The target is the large ribosomal subunit protein uL23, which lies beside the exit of the ribosome's peptide tunnel. The site considered here combines a helical surface with neighboring loops that offer aromatic side chains, charged groups and exposed backbone.

The target sequence is: MSTDHYRILEKPLITEKSTMMLEDGNRVMFQVKRDANKLQIKQAVEKIFNVTVLDVNTLNVKPRQKRFGRNVGFTKASKKAIVTLKDGDKIDFFEGA

The binder is an antibody Fv, whose heavy chain (HC) and light chain (LC) start as: VH: QVQLQESGPGLVKPSETLSLTCTVSGFSYIYNIIHWVRQAPGKGLEWLGVIHTIGFKAYNTPFTSRLTISVDTSKNQFSLKLSSVTAADTAVYYCARQSNGVLLHWGQGTLVTVSS VL: EIVLTQSPDFQSVTPKEKVTITCRASQSVGKWLHWYQQKPDQSPKLLIKHASTLASGIPSRFSGSGSGTDFTLTINSLEAEDAATYYCQQGRTRRLTFGQGTKLEIK

Folding the sequences together gives this model.
Amino acid sequence: MSTDHYRILEKPLITEKSTMMLEDGNRVMFQVKRDANKLQIKQAVEKIFNVTVLDVNTLNVKPRQKRFGRNVGFTKASKKAIVTLKDGDKIDFFEGA
Amino acid sequence: QVQLQESGPGLVKPSETLSLTCTVSGFSYIYNIIHWVRQAPGKGLEWLGVIHTIGFKAYNTPFTSRLTISVDTSKNQFSLKLSSVTAADTAVYYCARQSNGVLLHWGQGTLVTVSS
Amino acid sequence: EIVLTQSPDFQSVTPKEKVTITCRASQSVGKWLHWYQQKPDQSPKLLIKHASTLASGIPSRFSGSGSGTDFTLTINSLEAEDAATYYCQQGRTRRLTFGQGTKLEIK
């Protein structure tokens, strides 16, 4: 059975910080499955986006308190991955025209 | 080993919709990034848009109201529809597969003539 | 939109001579500038990626240089088979643009 690469990458994170990482070091940030390891993340990014990944750094994102009207809950724990691409490789997120 | 083949009608009447298909073969890869580029006779290359197999897409700004690109993942087929065509849309239409940030693999192109 | 302007539009060249084609971008594109060759009735073919990196299978007589806004494609000793139209293309932005093309013919 082939690995479900798209299940590893949950969504791209497109922020001012992640845009600066691209400009400063050809790095792209993703929200990833909490139990994903660095090899799984590398393989998923390379397969989905047809790029070469040099390095992956991960960090765990703590649950945070949030409100739903009068109710209070917590966000789910998640994992972020910072993916360093080979010089010359690029991932463009083409949302809208 | 990657092969791209454009197909569709060679003649389209003004005001109608131009419809093209790009079939990607020769690979077992699930994911593709496909660009559409056209070239009017005797003119240069004009980028139309891009689509990723997973659905991300972008259009060249002048075409956003008339252009639709889509993918059928089960057939590994990428489609282009350009509505309300005029003679200015007469061109050779190419699909091209992006690899490592560049348009590495190109189809042979298909001529579409817009004429009444 | 980033506009790419090539120079010259057309050049007739003697075999074995050096040919230089320029591409100027209206805004900086860093090194995200690529060159393609298109022979008559053929699809474009990648020559140079990222300003200066030769694509696989391309003869070493081709070279590229530049960064930012000013880029050059050089053919150091023109061969008859190099008669073609050459395009620069920027990939800095999500919307790609091409130069207008430079046609080379053999004298």

Numbering runs sequentially along each chain rather than by an antibody scheme, and residues without an HC or LC prefix belong to the target. Every verdict on binding, like every structure, comes from computation rather than measurement. Each step edits the parent, the best design so far, and is compared with it.

In the starting model, HC Tyr31, HC Ile33 and HC His52 cover the helical stretch from Lys47 to Phe49. HC Val50, HC Phe56, HC Ala58 and LC Arg94 surround Phe94, while HC Asn100 bridges Asn50 and Asp89, and the LC loops meet Gly88 and Lys90.

The first step changes HC Phe56 to Met in CDR-H2 and HC Asn100 to His in CDR-H3. The phenylalanine rests on Phe94; the asparagine pairs its backbone with that of Asn50 and hydrogen-bonds to Asp89. The calculation favors the pair, which passes into the parent. Methionine adds contact with Phe93 and Ala97, while histidine keeps the hydrogen bonds and reaches Val51 and Thr52. Broader packing probably helps, although this step cannot apportion the credit.

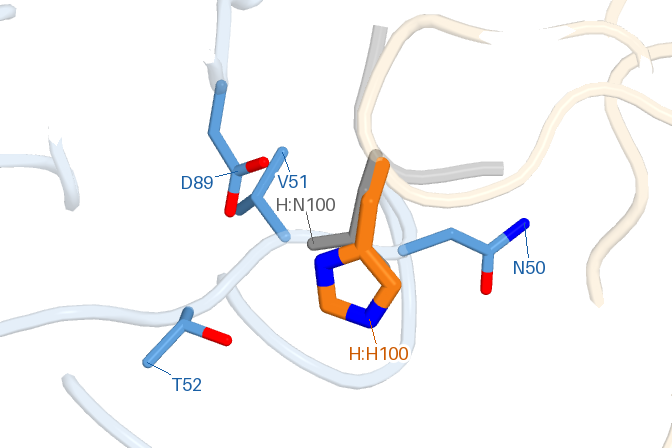
HC Asn100 to His, with the old side chain in gray, the new one in orange, and target Asn50, Val51, Thr52 and Asp89 in blue. Dashes in these pictures mark polar contacts in a single prediction; the description keeps to bonds found in a majority of the models.

HC Tyr31 to His, in CDR-H1, is next combined with LC Arg94 to Leu, in CDR-L3. The tyrosine lies against Lys47 and Ile48, and the arginine contacts Asp92 and Phe94 while bonding to the Phe93 backbone. This variant is predicted to bind more weakly. Both replacements keep their packing partners, but leucine cannot make the Phe93 bond. Elsewhere, HC Ile54 loses Tyr6 and HC His100 loses Thr52. Either edit could be responsible.

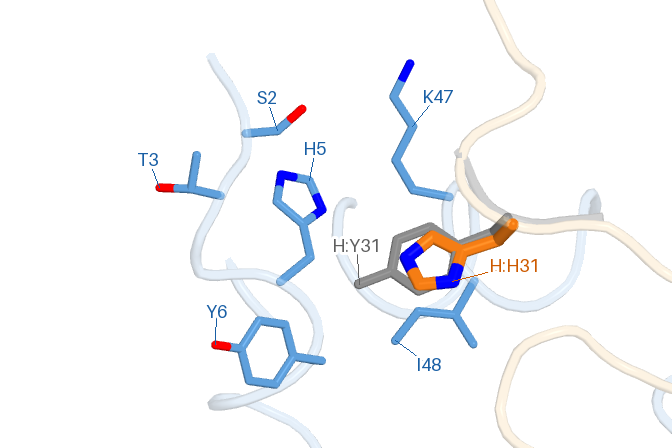
HC Tyr31 to His, beside target His5, Tyr6, Lys47 and Ile48.

HC Ser28 to Ile and HC Tyr31 to Asp alter CDR-H1 together, where the serine only grazes Lys47 and the tyrosine covers Lys47 and Ile48. The calculation strongly disfavors the result, and no reliable binding arrangement emerges. Placing a short, charged group against Ile48 instead of an aromatic ring is a plausible cause, but the serine edit may contribute.

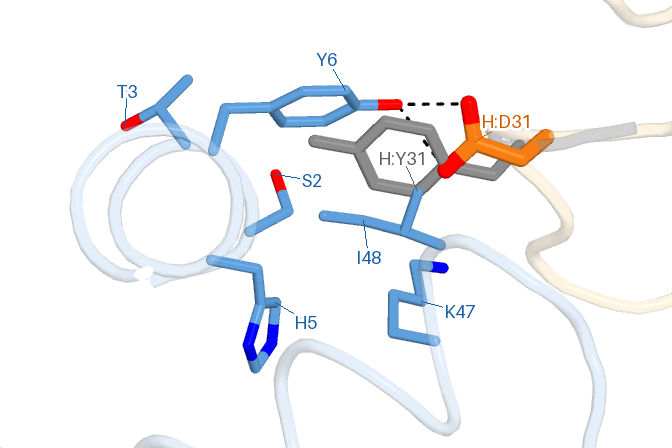
HC Tyr31 to Asp, with target His5, Tyr6, Lys47 and Ile48.

Another step pairs HC Gly55 to Gln with HC His100 to Thr. The glycine brushes Glu95 and Gly96, whereas the histidine bonds to Asn50 and Asp89 and leans on Val51 and Thr52. Predicted binding is far weaker, and the complex is too uncertain for contacts to be read. Threonine may be too short to replace the ring, or the CDR-H2 loop may need glycine's backbone freedom.

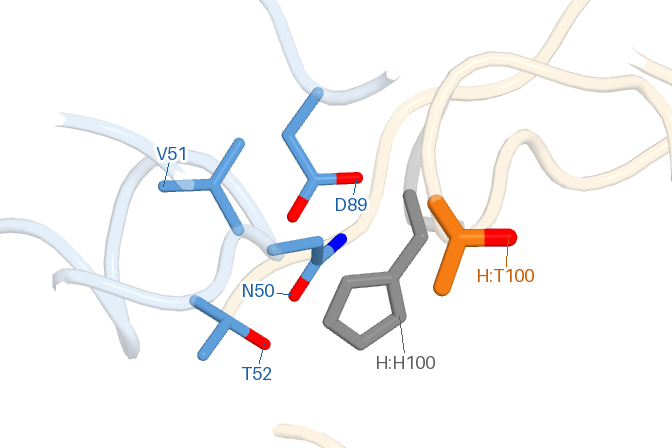
HC His100 to Thr, among target Asn50, Val51, Thr52 and Asp89.

HC Ala58 to Leu enlarges a CDR-H2 side chain that scarcely reaches Phe94. The variant is predicted to bind more tightly and becomes the parent. Leucine now sits against the Phe94 ring, suggesting that it fills space left by the methyl group and shields more of this hydrophobic residue from water.

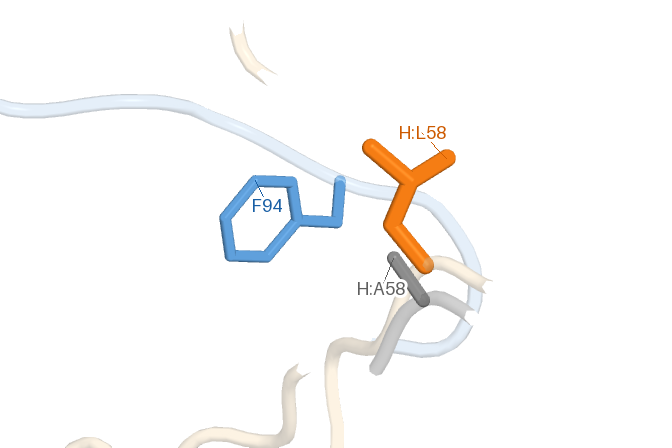
HC Ala58 to Leu, next to target Phe94.

HC His100 to Lys puts a flexible cation in place of the ring that contacts Val51, Thr52 and Asp89. It is disfavored by the calculation. Lysine retains the backbone pairing with Asn50 and still touches Val51 and Asp89, but its hydrogen bond goes to Thr52 instead of Asp89. HC Arg97 also loses its bond to Asn50. A positive charge near the aspartate seems a poor substitute for histidine's geometry.

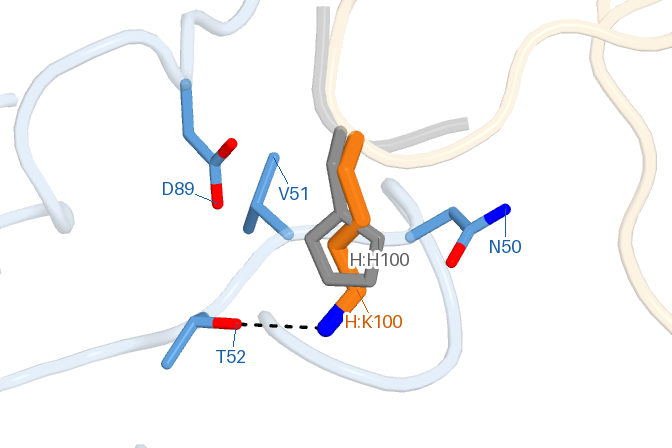
HC His100 to Lys, with target Asn50, Val51, Thr52 and Asp89.

HC Tyr31 to His is then made alone, in a parent where the tyrosine touches Tyr6 as well as Lys47 and Ile48. Weaker binding is predicted. Histidine keeps these neighbors, adds a hydrogen bond to Tyr6 and bonds through its backbone to Asn50, while the link from HC Arg97 to Asn50 disappears. The larger, less polar ring may be worth more here than added hydrogen bonds, which must compete with water.

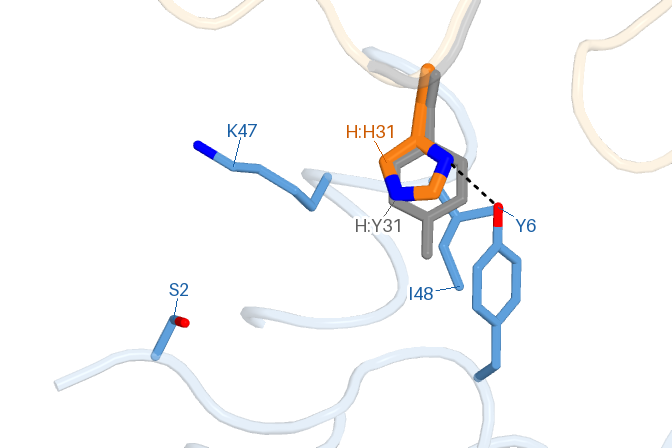
HC Tyr31 to His, near target Ser2, Tyr6, Lys47 and Ile48.

HC Arg97 to Asn shortens the CDR-H3 residue that hydrogen-bonds to Asn50. Predicted binding is about the same, and the parent is retained. Asparagine makes no persistent contact with the target, so the bond appears dispensable, and its loss is unlikely to explain the two preceding results.

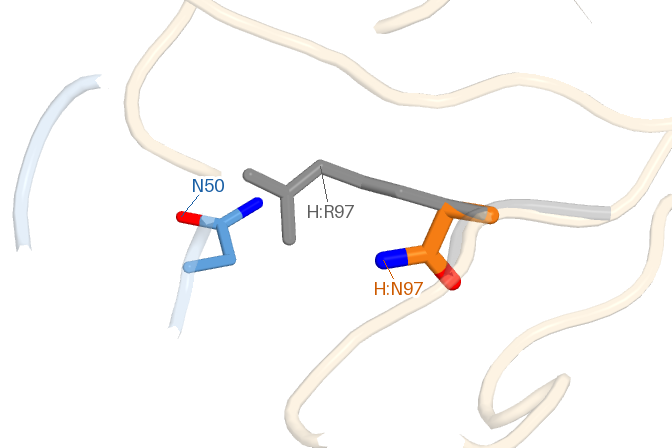
HC Arg97 to Asn, opposite target Asn50.

HC His100 to Lys returns alongside LC Arg92 to Tyr. The histidine engages Asn50, Val51, Thr52 and Asp89, while the CDR-L3 arginine has no stable partner in this parent. The calculation disfavors the combination. Tyrosine's backbone bonds to Lys90, but lysine again turns to Thr52, this time leaving Asp89 altogether, and the HC Arg97 bond is lost. Since lysine is disfavored alone, it probably suffices to explain the result.

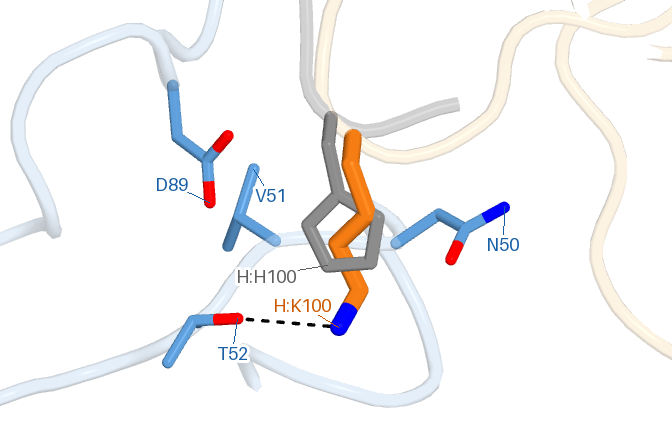
HC His100 to Lys, shown against target Asn50, Val51, Thr52 and Asp89.

LC Arg92 to Asp reverses the charge of that same unengaged arginine. The calculation shows no clear preference, so arginine stays. Aspartate bonds to Lys90 through its backbone, as tyrosine does, an interaction that needs no particular side chain. Charge here appears to matter little, despite the nearby target lysine.

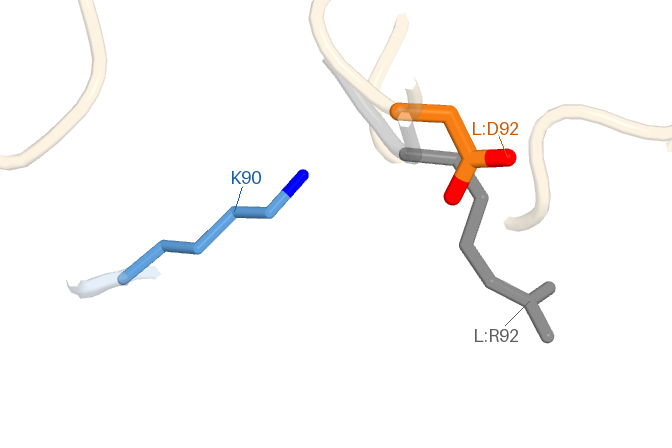
LC Arg92 to Asp, beside target Lys90.

HC Ile30 to Asn accompanies LC Trp32 to Tyr. The isoleucine has no lasting contact with the target, while the CDR-L1 tryptophan lies across Gly88, Asp89 and Lys90. Predicted binding is essentially unchanged, and neither edit is kept. Asparagine remains unengaged, and tyrosine covers Gly88 and Lys90 but not Asp89. A smaller aromatic ring seems adequate, unless the two edits offset each other.

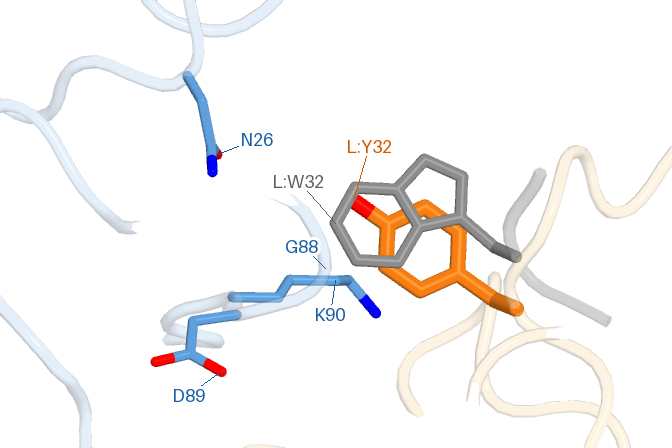
LC Trp32 to Tyr, with target Asn26, Gly88, Asp89 and Lys90.

HC His100 to Trp enlarges the ring lodged among Asn50, Val51, Thr52 and Asp89. This variant is predicted to bind much more weakly. The backbone pairing with Asn50 survives, as does packing against Val51 and Asp89, but the Thr52 contact and the Asp89 hydrogen bond do not. Lysine also forfeits that bond, which suggests it matters; the bulk of the indole may account for the larger penalty here.

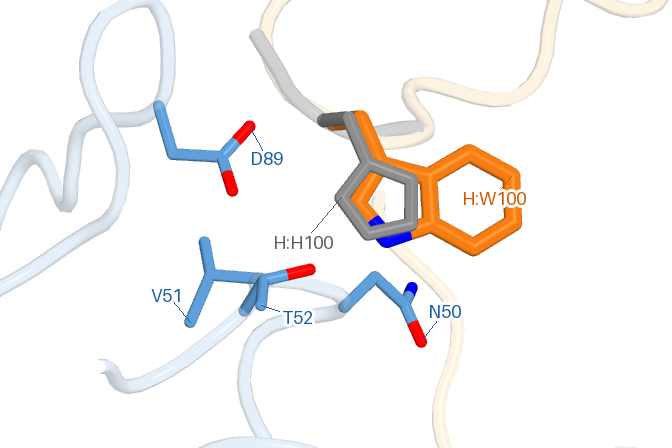
HC His100 to Trp, among target Asn50, Val51, Thr52 and Asp89.

HC Met56 to Phe restores the starting residue where methionine touches Phe93, Phe94 and Ala97. The reversion is disfavored by the calculation. Phenylalanine meets both target rings but misses Ala97, so a flexible chain may follow this surface better than a rigid ring. The comparison supports a contribution from methionine itself, separate from the histidine introduced with it.

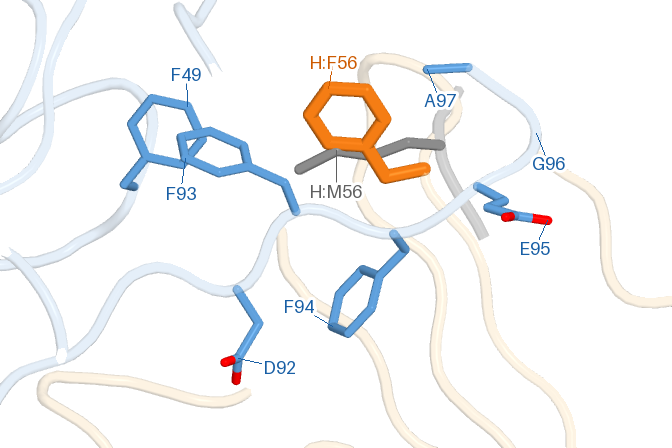
HC Met56 to Phe, near target Phe49, Phe93, Phe94 and Ala97.

HC Leu58 to Ile moves the branch point of a side chain that rests on Phe94. The isomer is predicted to bind more weakly. It still touches Phe94, but the adjacent HC Lys57 loses its backbone-to-backbone hydrogen bond with Glu95. Branching close to the main chain may shift this segment enough to break the pairing.

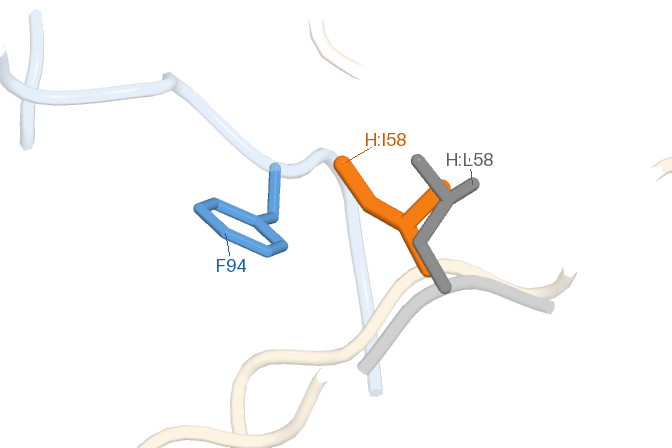
HC Leu58 to Ile, next to target Phe94.

HC Leu58 to Met replaces the same partner of Phe94 with an unbranched chain. The two are about level in the calculation, and leucine remains. Methionine preserves the Phe94 contact. Together with alanine and isoleucine, this suggests a preference for a hydrophobic side chain that has enough reach and no branch at its beta carbon.

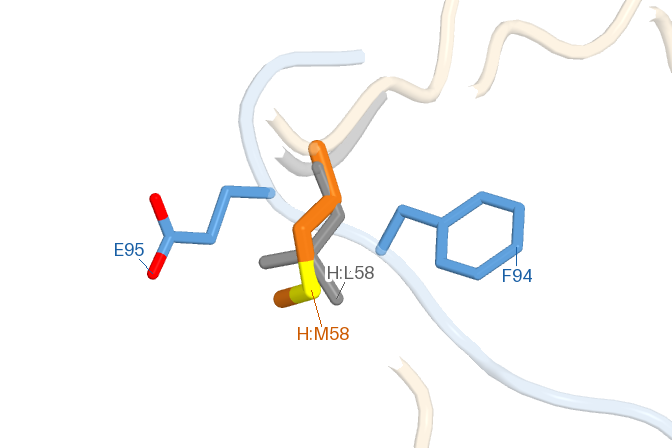
HC Leu58 to Met, with target Phe94 and Glu95.

LC Arg94 to Ser trims a side chain that lies along Asp92 and Phe94 and bonds to the Phe93 backbone. The prediction hardly moves, leaving the parent in place. Serine gives up those interactions and hydrogen-bonds to Asp92 instead. The new bond may compensate, or arginine may contribute less than its contacts suggest.

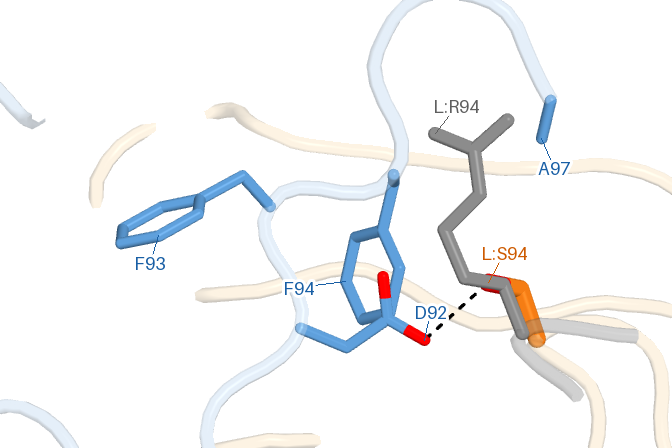
LC Arg94 to Ser, beside target Asp92, Phe93, Phe94 and Ala97.

HC Gly101 to Ser adds a small polar side chain in CDR-H3, where glycine only skims Gly88 and Asp89. The edit is favored by the calculation and is carried forward. Serine forms a hydrogen bond to the Lys90 backbone, which probably anchors the two loops together. Replacing glycine may also make CDR-H3 less mobile.

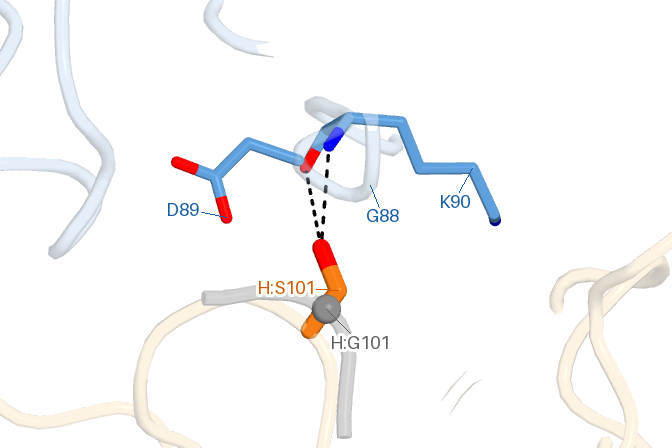
HC Gly101 to Ser, near target Gly88, Asp89 and Lys90.

LC Arg94 to Lys conserves the charge of the residue that meets Asp92, Phe94 and the Phe93 backbone. Binding is predicted to be much the same, and the edit is not adopted. Lysine reproduces arginine's contacts, as might be expected of another long cation. HC Tyr31 loses contact with Tyr6 at no evident cost.

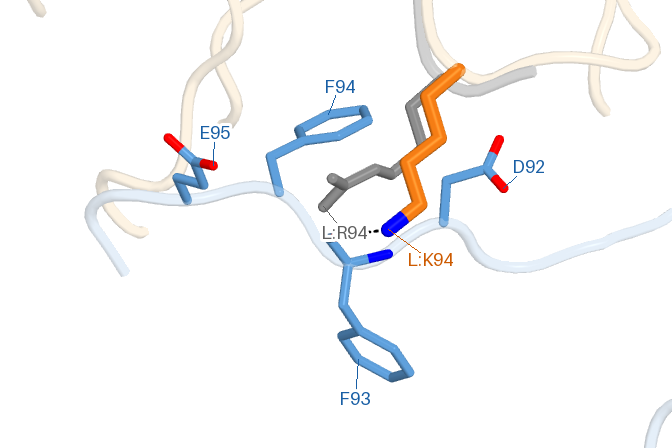
LC Arg94 to Lys, with target Asp92, Phe93, Phe94 and Glu95.

The best design in the series carries HC Phe56 to Met, HC Ala58 to Leu, HC Asn100 to His and HC Gly101 to Ser, with the LC unchanged. It is predicted to bind far more tightly than the start, and its interface is modelled with confidence.

Its sequence is: VH: QVQLQESGPGLVKPSETLSLTCTVSGFSYIYNIIHWVRQAPGKGLEWLGVIHTIGMKLYNTPFTSRLTISVDTSKNQFSLKLSSVTAADTAVYYCARQSHSVLLHWGQGTLVTVSS VL: EIVLTQSPDFQSVTPKEKVTITCRASQSVGKWLHWYQQKPDQSPKLLIKHASTLASGIPSRFSGSGSGTDFTLTINSLEAEDAATYYCQQGRTRRLTFGQGTKLEIK

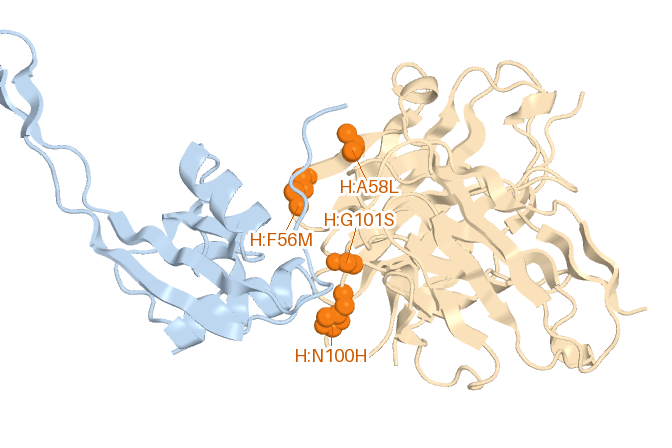
The whole final complex, with the target in pale blue, the binder in pale orange and the side chains that differ from the start as orange spheres.

Against uL23, the predictions favor a binder that combines well-shaped hydrophobic packing with compact polar residues. The target patch of Phe49, Phe93 and Phe94 is best served by flexible methionine at HC 56 and leucine or methionine at HC 58, alongside the unvaried HC Ile33, HC Val50 and HC His52. Between the Asn50 and Asp89 loops, the preferred residue is histidine at HC 100, followed by serine at HC 101 to reach the Lys90 backbone. Over Tyr6, Lys47 and Ile48, tyrosine is preferred at HC 31.

The LC covers the loop from Gly88 to Phe94 and appears more tolerant, accepting tyrosine at LC 32, aspartate at LC 92 and serine or lysine at LC 94 without predicted gain. The calculations argue against lysine and especially tryptophan at HC 100, histidine at HC 31, phenylalanine at HC 56, and alanine or isoleucine at HC 58. Aspartate at HC 31 and threonine at HC 100 are also suspect, although each appears only with another edit. Overall, the predictions favor side chains whose shape fits their part of the target, and an added charge or hydrogen bond is no assurance of improvement.